# Minibinder design against a bacterial DUF4129 domain-containing protein

The target is a bacterial DUF4129 domain-containing protein: MIRRYRRWRWWQAVGLAQLRIMAIEHWDPLNVYDSPKDAAVYDPYLERAGRMLRRGKGSDSLARYLGNVRTKAMHLDESETTDELFADRVVAWYSLEAPG

The starting binder sequence is: SELERRIEEYASNPRLRDLFRKRALPFVAAILYRANGGKNADRAIDAAERLVFGPDADANLDRVIELLAESPLGAAFLRRLERTVRSQ

Predicted starting complex, target first:
Amino acid sequence: MIRRYRRWRWWQAVGLAQLRIMAIEHWDPLNVYDSPKDAAVYDPYLERAGRMLRRGKGSDSLARYLGNVRTKAMHLDESETTDELFADRVVAWYSLEAPG
Amino acid sequence: SELERRIEEYASNPRLRDLFRKRALPFVAAILYRANGGKNADRAIDAAERLVFGPDADANLDRVIELLAESPLGAAFLRRLERTVRSQ
């Protein structure tokens, strides 16, 4: 429980902001890269991803979630490879950067 | 007013309204999420879905346009959408 609380505190302080940058650079289904004012558009969806990571969800679960965001929330065509590669990157990042 | 003219443009221009319906959801969700202090992402997403795609979506058009126009994120989105339609 202490580990999860420390990870939640870290997430609120820096984790979401770091994932937002990664999402813009490596995922960005809405093509907001050239519009810094729009960087926060992903935040509610990235917060849900953070909850999945804190609960120990793996890359497959996260990729499926990202695909649902793309197709259902954003009404875009599937891009399974993009979502899978980003999920792999996010899980690896979280395992390296989240405390304890 | 400018807001009323903008709302009428979305209501009366099928191309603009259709593109709005396709793209607005994540922007509305992000605005609601930030308005609640960056809390309750699920609630913000659900509320945005109800506003944009719910049974009252047409009735909510004025309210949603106003919400977007009052936020820097939303205002930028509306301007890009309008620019896209006018350039075609």

All structures and binding outcomes described here are computed predictions, and none has been measured.

Round 1. The mutation is Ile45Tyr, in binder helix 3, where the isoleucine rests against target Pro44, Tyr45 and Arg48. The predicted outcome for binding is a steep decline, and the starting design remains the parent sequence. The mutant cannot be placed reliably on the target, so its contacts are unknown. A likely reason is that a long, rigid ring with a polar tip does not fit the space that holds the compact, nonpolar isoleucine.

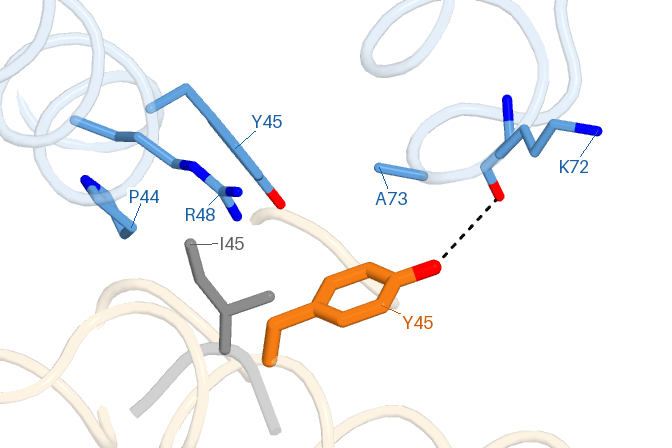
Binder Ile45Tyr beside target Pro44, Tyr45, Arg48, Lys72 and Ala73, with the old side chain in gray, the new one in orange and the target residues in blue. In every panel, a dashed line is a polar contact in that particular model; only those that persist from model to model count as bonds in the text.

Round 2. Phe27Tyr adds a hydroxyl to a ring in binder helix 2 that touches target Leu30 and Val41. The mutation is predicted to leave the binder holding the target more tightly, and the mutant becomes the parent sequence. Tyr27 keeps the contact with Val41, loses the one with Leu30 and shows no new hydrogen bond. The contacts do not explain the gain, although a more polar ring may suit a spot near target Asp38.

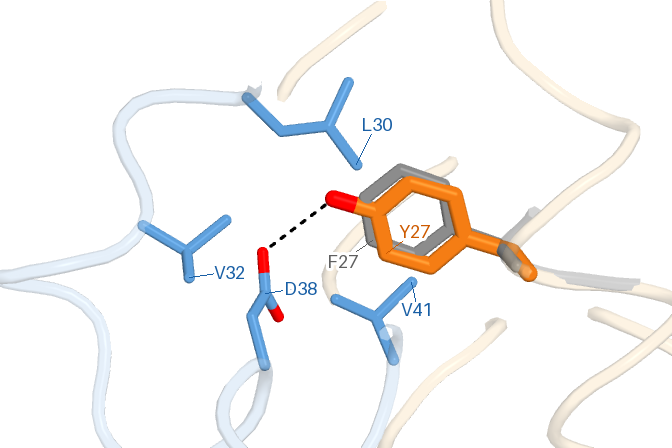
Binder Phe27Tyr with target Leu30, Val32, Asp38 and Val41.

Round 3. Arg21Tyr and Ala30Met are made together in binder helix 2. Arg21 only grazes target His75, while Ala30 sits against target Val41 and Pro44. Following these mutations, the target is expected to be bound far less well than by the parent sequence, and both are dropped. Tyr21 still only grazes His75, but Met30 spreads across target Ala40, Val41, Asp43 and Pro44. The methionine is the likelier cause, since a long side chain could hold closely packed helices apart even as it touches more residues, but the round does not separate the two mutations.

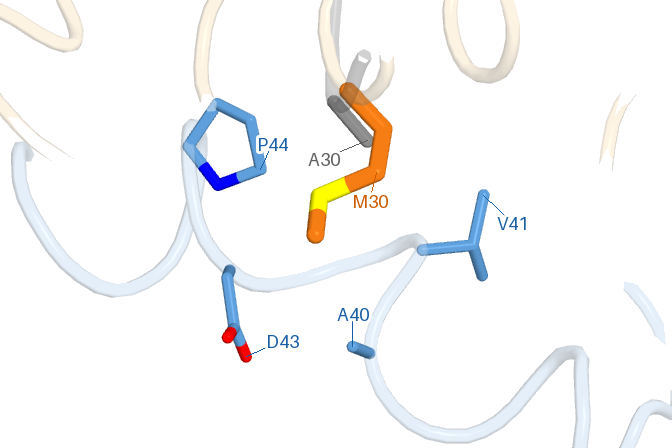
Binder Ala30Met with target Ala40, Val41, Asp43 and Pro44.

Round 4. Leu25Lys in binder helix 2 is paired with Ile45Leu in helix 3. Leu25 touches target Ala73, and Ile45 lies against target Pro44, Tyr45 and Arg48. With this pair, computed binding comes out much weaker than for the parent sequence, which is retained. The mutant has no dependable bound structure from which to read contacts. Lysine brings a charge to a nonpolar contact and leucine shifts the branch point of a packed side chain, so either could be responsible.

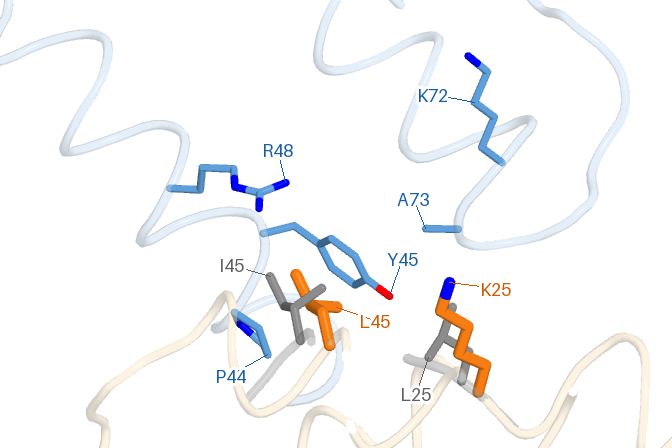
Binder Ile45Leu and Leu25Lys with target Pro44, Tyr45, Arg48, Lys72 and Ala73.

Round 5. The mutations are Phe53Ser in binder helix 3 and Arg80Asn in helix 5. Phe53 leans on target His75, and Arg80 forms a salt bridge with target Asp38. In the prediction, the double mutant looks like a step backward, and it is not kept. Neither Ser53 nor Asn80 holds a lasting contact with the target. Binder Arg79 is no longer near the like charge of target Lys37, but any relief apparently fails to offset the combined loss of the ring contact and the salt bridge.

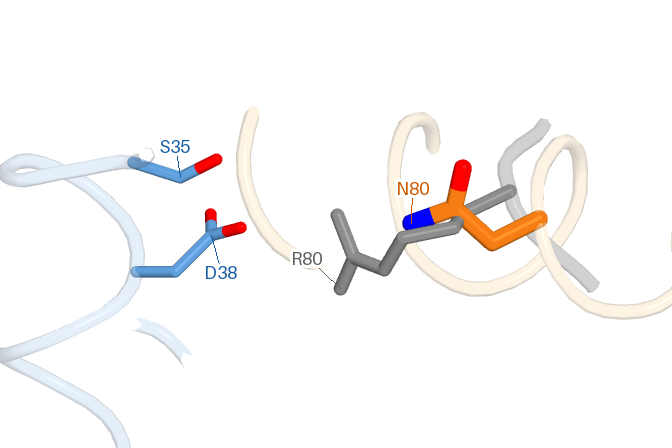
Binder Arg80Asn with target Ser35 and Asp38.

Round 6. Lys39Ala shortens a binder loop residue that has no persistent contact with the target. Its predicted effect on binding is about nil, and the parent sequence keeps Lys39. The alanine does not engage the target either, which suggests that the lysine's charge and length matter little to the interface.

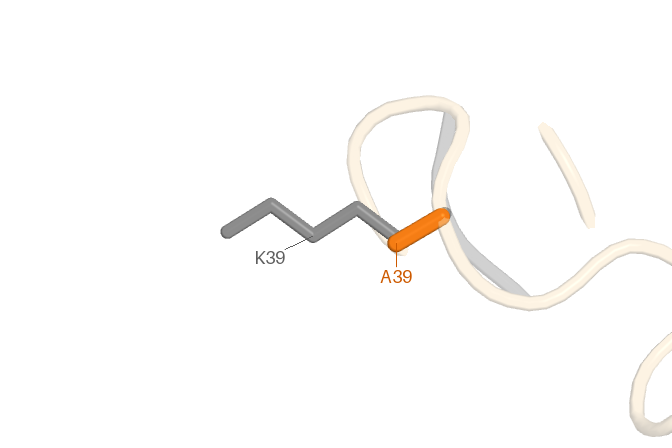
Binder Lys39Ala, with no target residue near enough to be drawn.

Round 7. Two mutations are made to the binder: Ser12Ala in helix 1 and Arg15Glu in the loop after it. Neither original residue is in regular contact with the target. The predicted outcome for binding is a large improvement, and both join Phe27Tyr in the parent sequence. Ala12 and Glu15 also stay off the target, but the contacts of binder helix 5 change. Ala76 now meets target Asp38, Arg83 forms a salt bridge with target Asp34, and Arg80 trades its salt bridge with Asp38 for a hydrogen bond to the backbone of target Leu30. Binder Arg79 also ceases to lie near target Lys37. The effect is presumably indirect: alanine favors a helix, and the charge reversal may alter how the binder's helices settle together. Neither mutation can be credited alone.

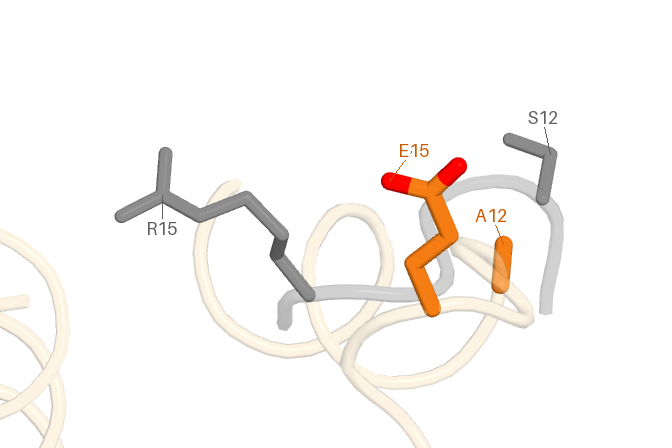
Binder Ser12Ala and Arg15Glu, with no target residue near enough to be drawn.

Round 8. Ala76Ile and Arg80Gln both fall in binder helix 5. Ala76 touches target Asp38, while Arg80 bonds to the backbone of target Leu30 and rests on Asn31. The pair is expected to leave the binder holding the target about as tightly as before, and it is not carried forward. Ile76 lies against target Val32, Ser35 and Pro36, Gln80 hydrogen bonds to the backbone of target Asn31, and binder Leu73 loses touch with target Asp38. This stretch of the target seems to accept more than one arrangement, with the new contacts roughly replacing the old.

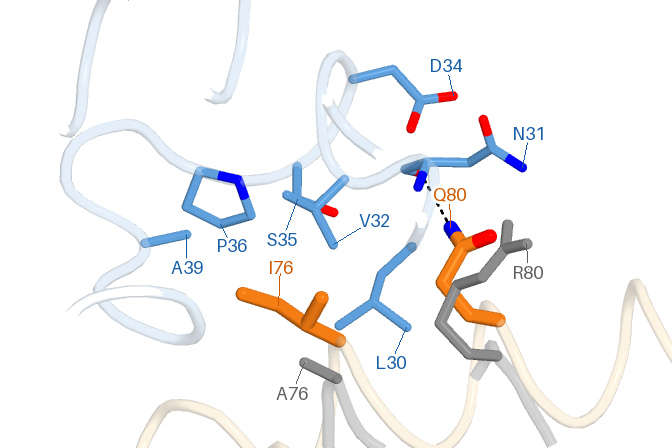
Binder Arg80Gln and Ala76Ile with target Leu30, Asn31, Val32, Asp34, Ser35, Pro36 and Ala39.

Round 9. Lys22His and Leu25Arg change binder helix 2, where Lys22 touches target His75 and Leu25 touches target Ala73. Following these mutations, the target is predicted to be bound about as well as by the parent sequence, which stays unchanged. His22 keeps the His75 contact, and Arg25 hydrogen bonds to the backbone of target Lys72 and Ala73. Binder Pro26 moves from target Leu30 to target Tyr45, while the binder's Arg80 hydrogen bond and Arg83 salt bridge disappear. Gains and losses may cancel. The tolerance for a positive charge at position 25 also casts suspicion on Ile45Leu in round 4.

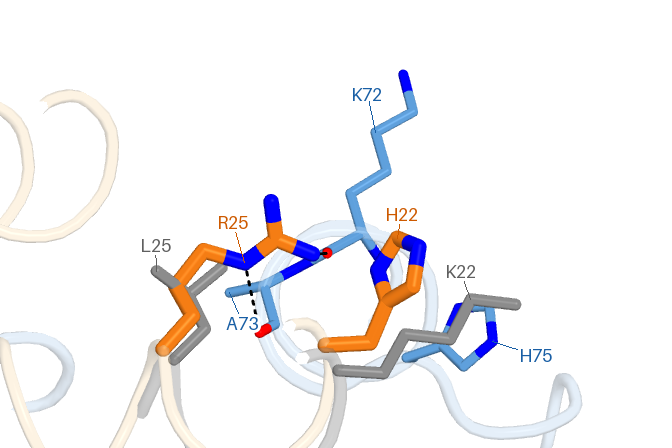
Binder Leu25Arg and Lys22His with target Lys72, Ala73 and His75.

Round 10. Ala30Val enlarges the binder helix 2 residue that faces target Val41 and Pro44. With valine there, modelled binding comes out far weaker than for the parent sequence, so alanine stays. Val30 touches the same target residues, and hydrogen bonds appear from binder Tyr27 to target Asp38 and from binder Tyr33 to target Glu47. However, binder Tyr33, Ile45 and Ala76 lose their packing against target Asp43, Arg48 and Asp38, respectively. The added bulk probably shifts the way the binder sits, at a cost the new hydrogen bonds do not repay. This agrees with the suspected crowding by methionine in round 3.

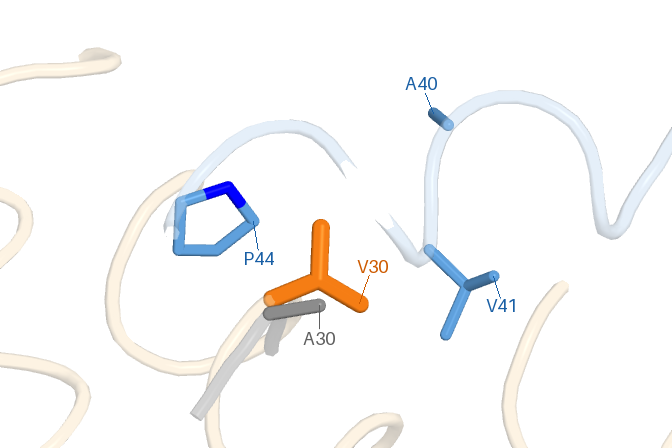
Binder Ala30Val with target Ala40, Val41 and Pro44.

Round 11. Tyr33Arg in binder helix 2 is combined with Ile45Leu in helix 3. Tyr33 covers target Asp43, Pro44 and Glu47, and Ile45 meets target Pro44, Tyr45 and Arg48. As modelled, this mutant looks like a long step backward, and it is discarded. No trustworthy complex emerges. Arginine might seem a good partner for the acidic residues, but it gives up the flat ring that lies on Pro44. Both mutants containing Ile45Leu fare badly, which suggests that isoleucine's shape matters, although that mutation is not tested alone in either.

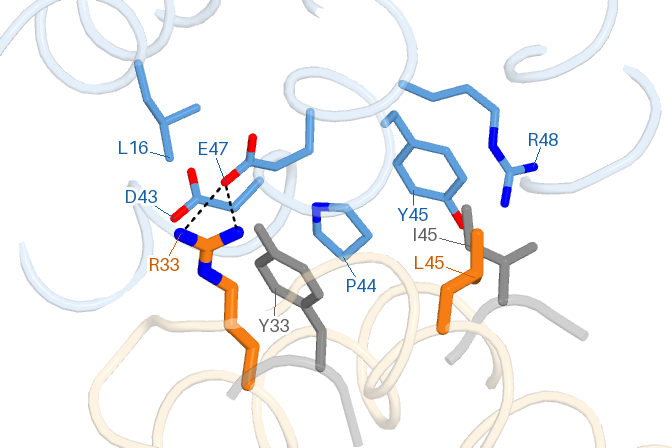
Binder Tyr33Arg and Ile45Leu with target Leu16, Asp43, Pro44, Tyr45, Glu47 and Arg48.

Round 12. Ala30Asp replaces the binder methyl group that sits against target Val41 and Pro44 with an acidic side chain. The computed effect on binding is strongly unfavorable, and the parent sequence is retained. The mutant's position on the target is too uncertain to give contacts. Like valine and methionine, aspartate is probably too large here, and it would also bury a charge against nonpolar side chains.

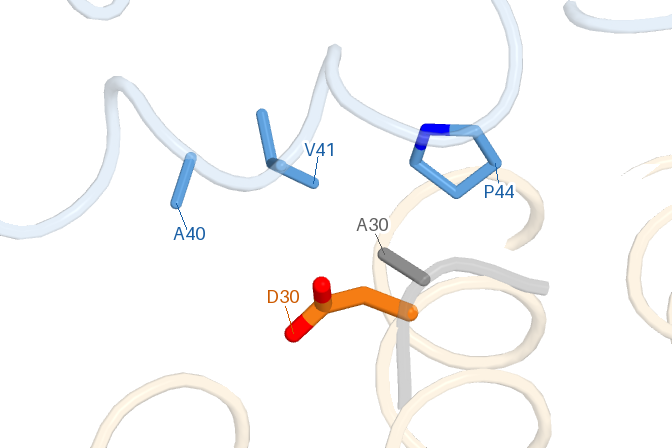
Binder Ala30Asp with target Ala40, Val41 and Pro44.

Round 13. The mutation is Phe53Val, which removes the ring in binder helix 3 that leans on target His75. The predicted outcome for binding is a large decline, and Phe53 stays. Val53 makes no lasting contact with the target. In binder helix 5, Arg80 returns to its salt bridge with target Asp38, and the contacts gained by Ala76, Arg80 and Arg83 in round 7 are lost. The phenylalanine may therefore both cover His75 and help set the binder's overall fit.

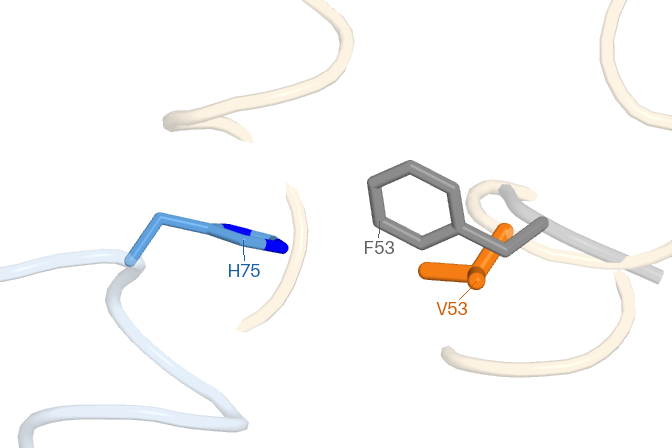
Binder Phe53Val with target His75.

Round 14. Leu25Ala in binder helix 2 comes with Asp46Thr in helix 3. Leu25 touches target Ala73, and Asp46 only brushes target Arg48. The two are predicted to leave binding about as tight as for the parent sequence, and neither is adopted. Ala25 makes only glancing contact with target Tyr45 and Ala73, Thr46 has no stable partner on the target, and binder Pro26 gains a contact with target Tyr45. Together with round 9, this suggests that position 25 does not need a large hydrophobic side chain.

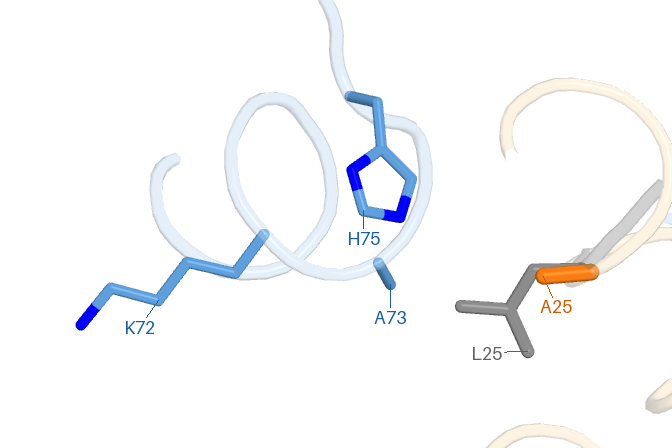
Binder Leu25Ala with target Lys72, Ala73 and His75.

Round 15. Phe53Leu puts an aliphatic side chain in place of the binder ring that rests on target His75. Following this mutation, the target is expected to be bound less well than by the parent sequence, which is kept. The decline is milder than with valine. Leu53 just reaches His75, and binder Arg79 again comes close to the like charge of target Lys37. Hydrophobic character alone seems insufficient, since serine, valine and leucine all fail to reproduce the ring's contact with the histidine.

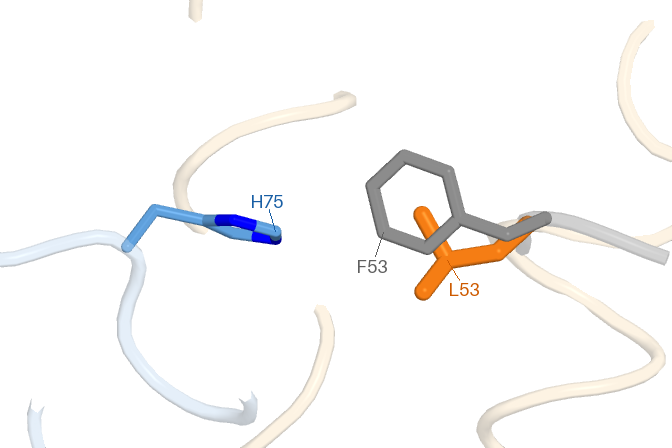
Binder Phe53Leu with target His75.

Round 16. Ala29Asp in binder helix 2 is paired with Ala41Lys in helix 3. Ala29 lightly touches target Pro44 and Tyr45, and Ala41 sits against target Pro44 and Glu47. With these mutations, predicted binding comes out far weaker than for the parent sequence, and both are rejected. The mutant finds no convincing placement on the target. Although lysine could in principle pair with Glu47, there is probably too little room around Pro44 for larger, charged side chains. The share of each mutation is unknown.

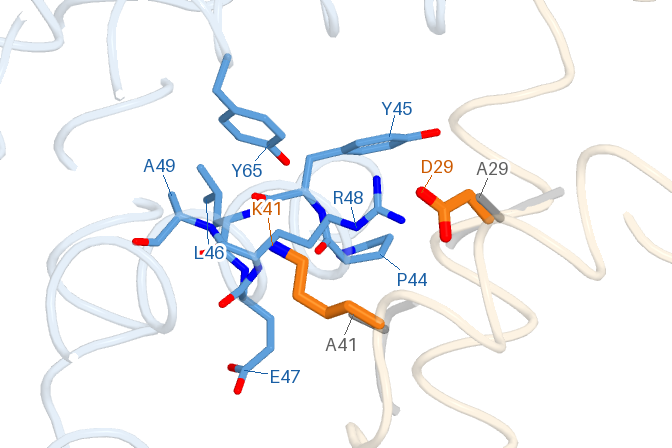
Binder Ala41Lys and Ala29Asp laid onto the parent's bound position, with target Pro44, Tyr45, Leu46, Glu47, Arg48, Ala49 and Tyr65.

The best design overall is the one from round 7. It carries Ser12Ala, Arg15Glu and Phe27Tyr, has a confidently modelled interface and is predicted to bind far better than the starting design.

Its sequence is: SELERRIEEYAANPELRDLFRKRALPYVAAILYRANGGKNADRAIDAAERLVFGPDADANLDRVIELLAESPLGAAFLRRLERTVRSQ

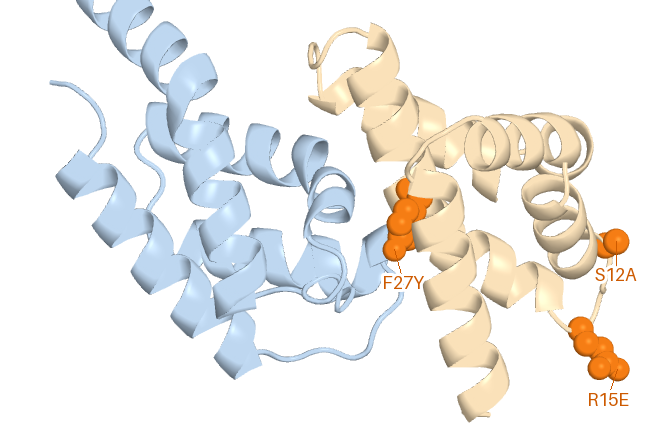
The whole final complex, with the target in pale blue, the binder in pale orange and the side chains that differ from the start as orange spheres.

The predictions favor a binder whose helices 2 and 3 fit closely around target Val41, Pro44 and Tyr45. The clearest requirement is a very small side chain, alanine, at binder position 30. Isoleucine is favored at 45, and paired mutations suggest keeping alanine at 29 and 41 and tyrosine at 33. Tyrosine is preferred to phenylalanine at binder position 27, against target Val41, and an aromatic ring is favored at 53, against target His75. Binder Asp42 forms salt bridges with target Arg48 and Arg51 in both the starting and final designs, although no round tests it.

The edges of the interface appear more forgiving, with binder positions 22, 25, 46, 76 and 80 accepting some paired substitutions at little predicted cost. The favored design has Ala12 and Glu15 together, away from the interface, along with helix 5 contacts to target Leu30, Asn31, Asp34 and Asp38. The predictions argue against adding bulk or charge around target Pro44, reshaping binder Ile45 or removing the ring of binder Phe53, even when a mutation brings extra contacts elsewhere.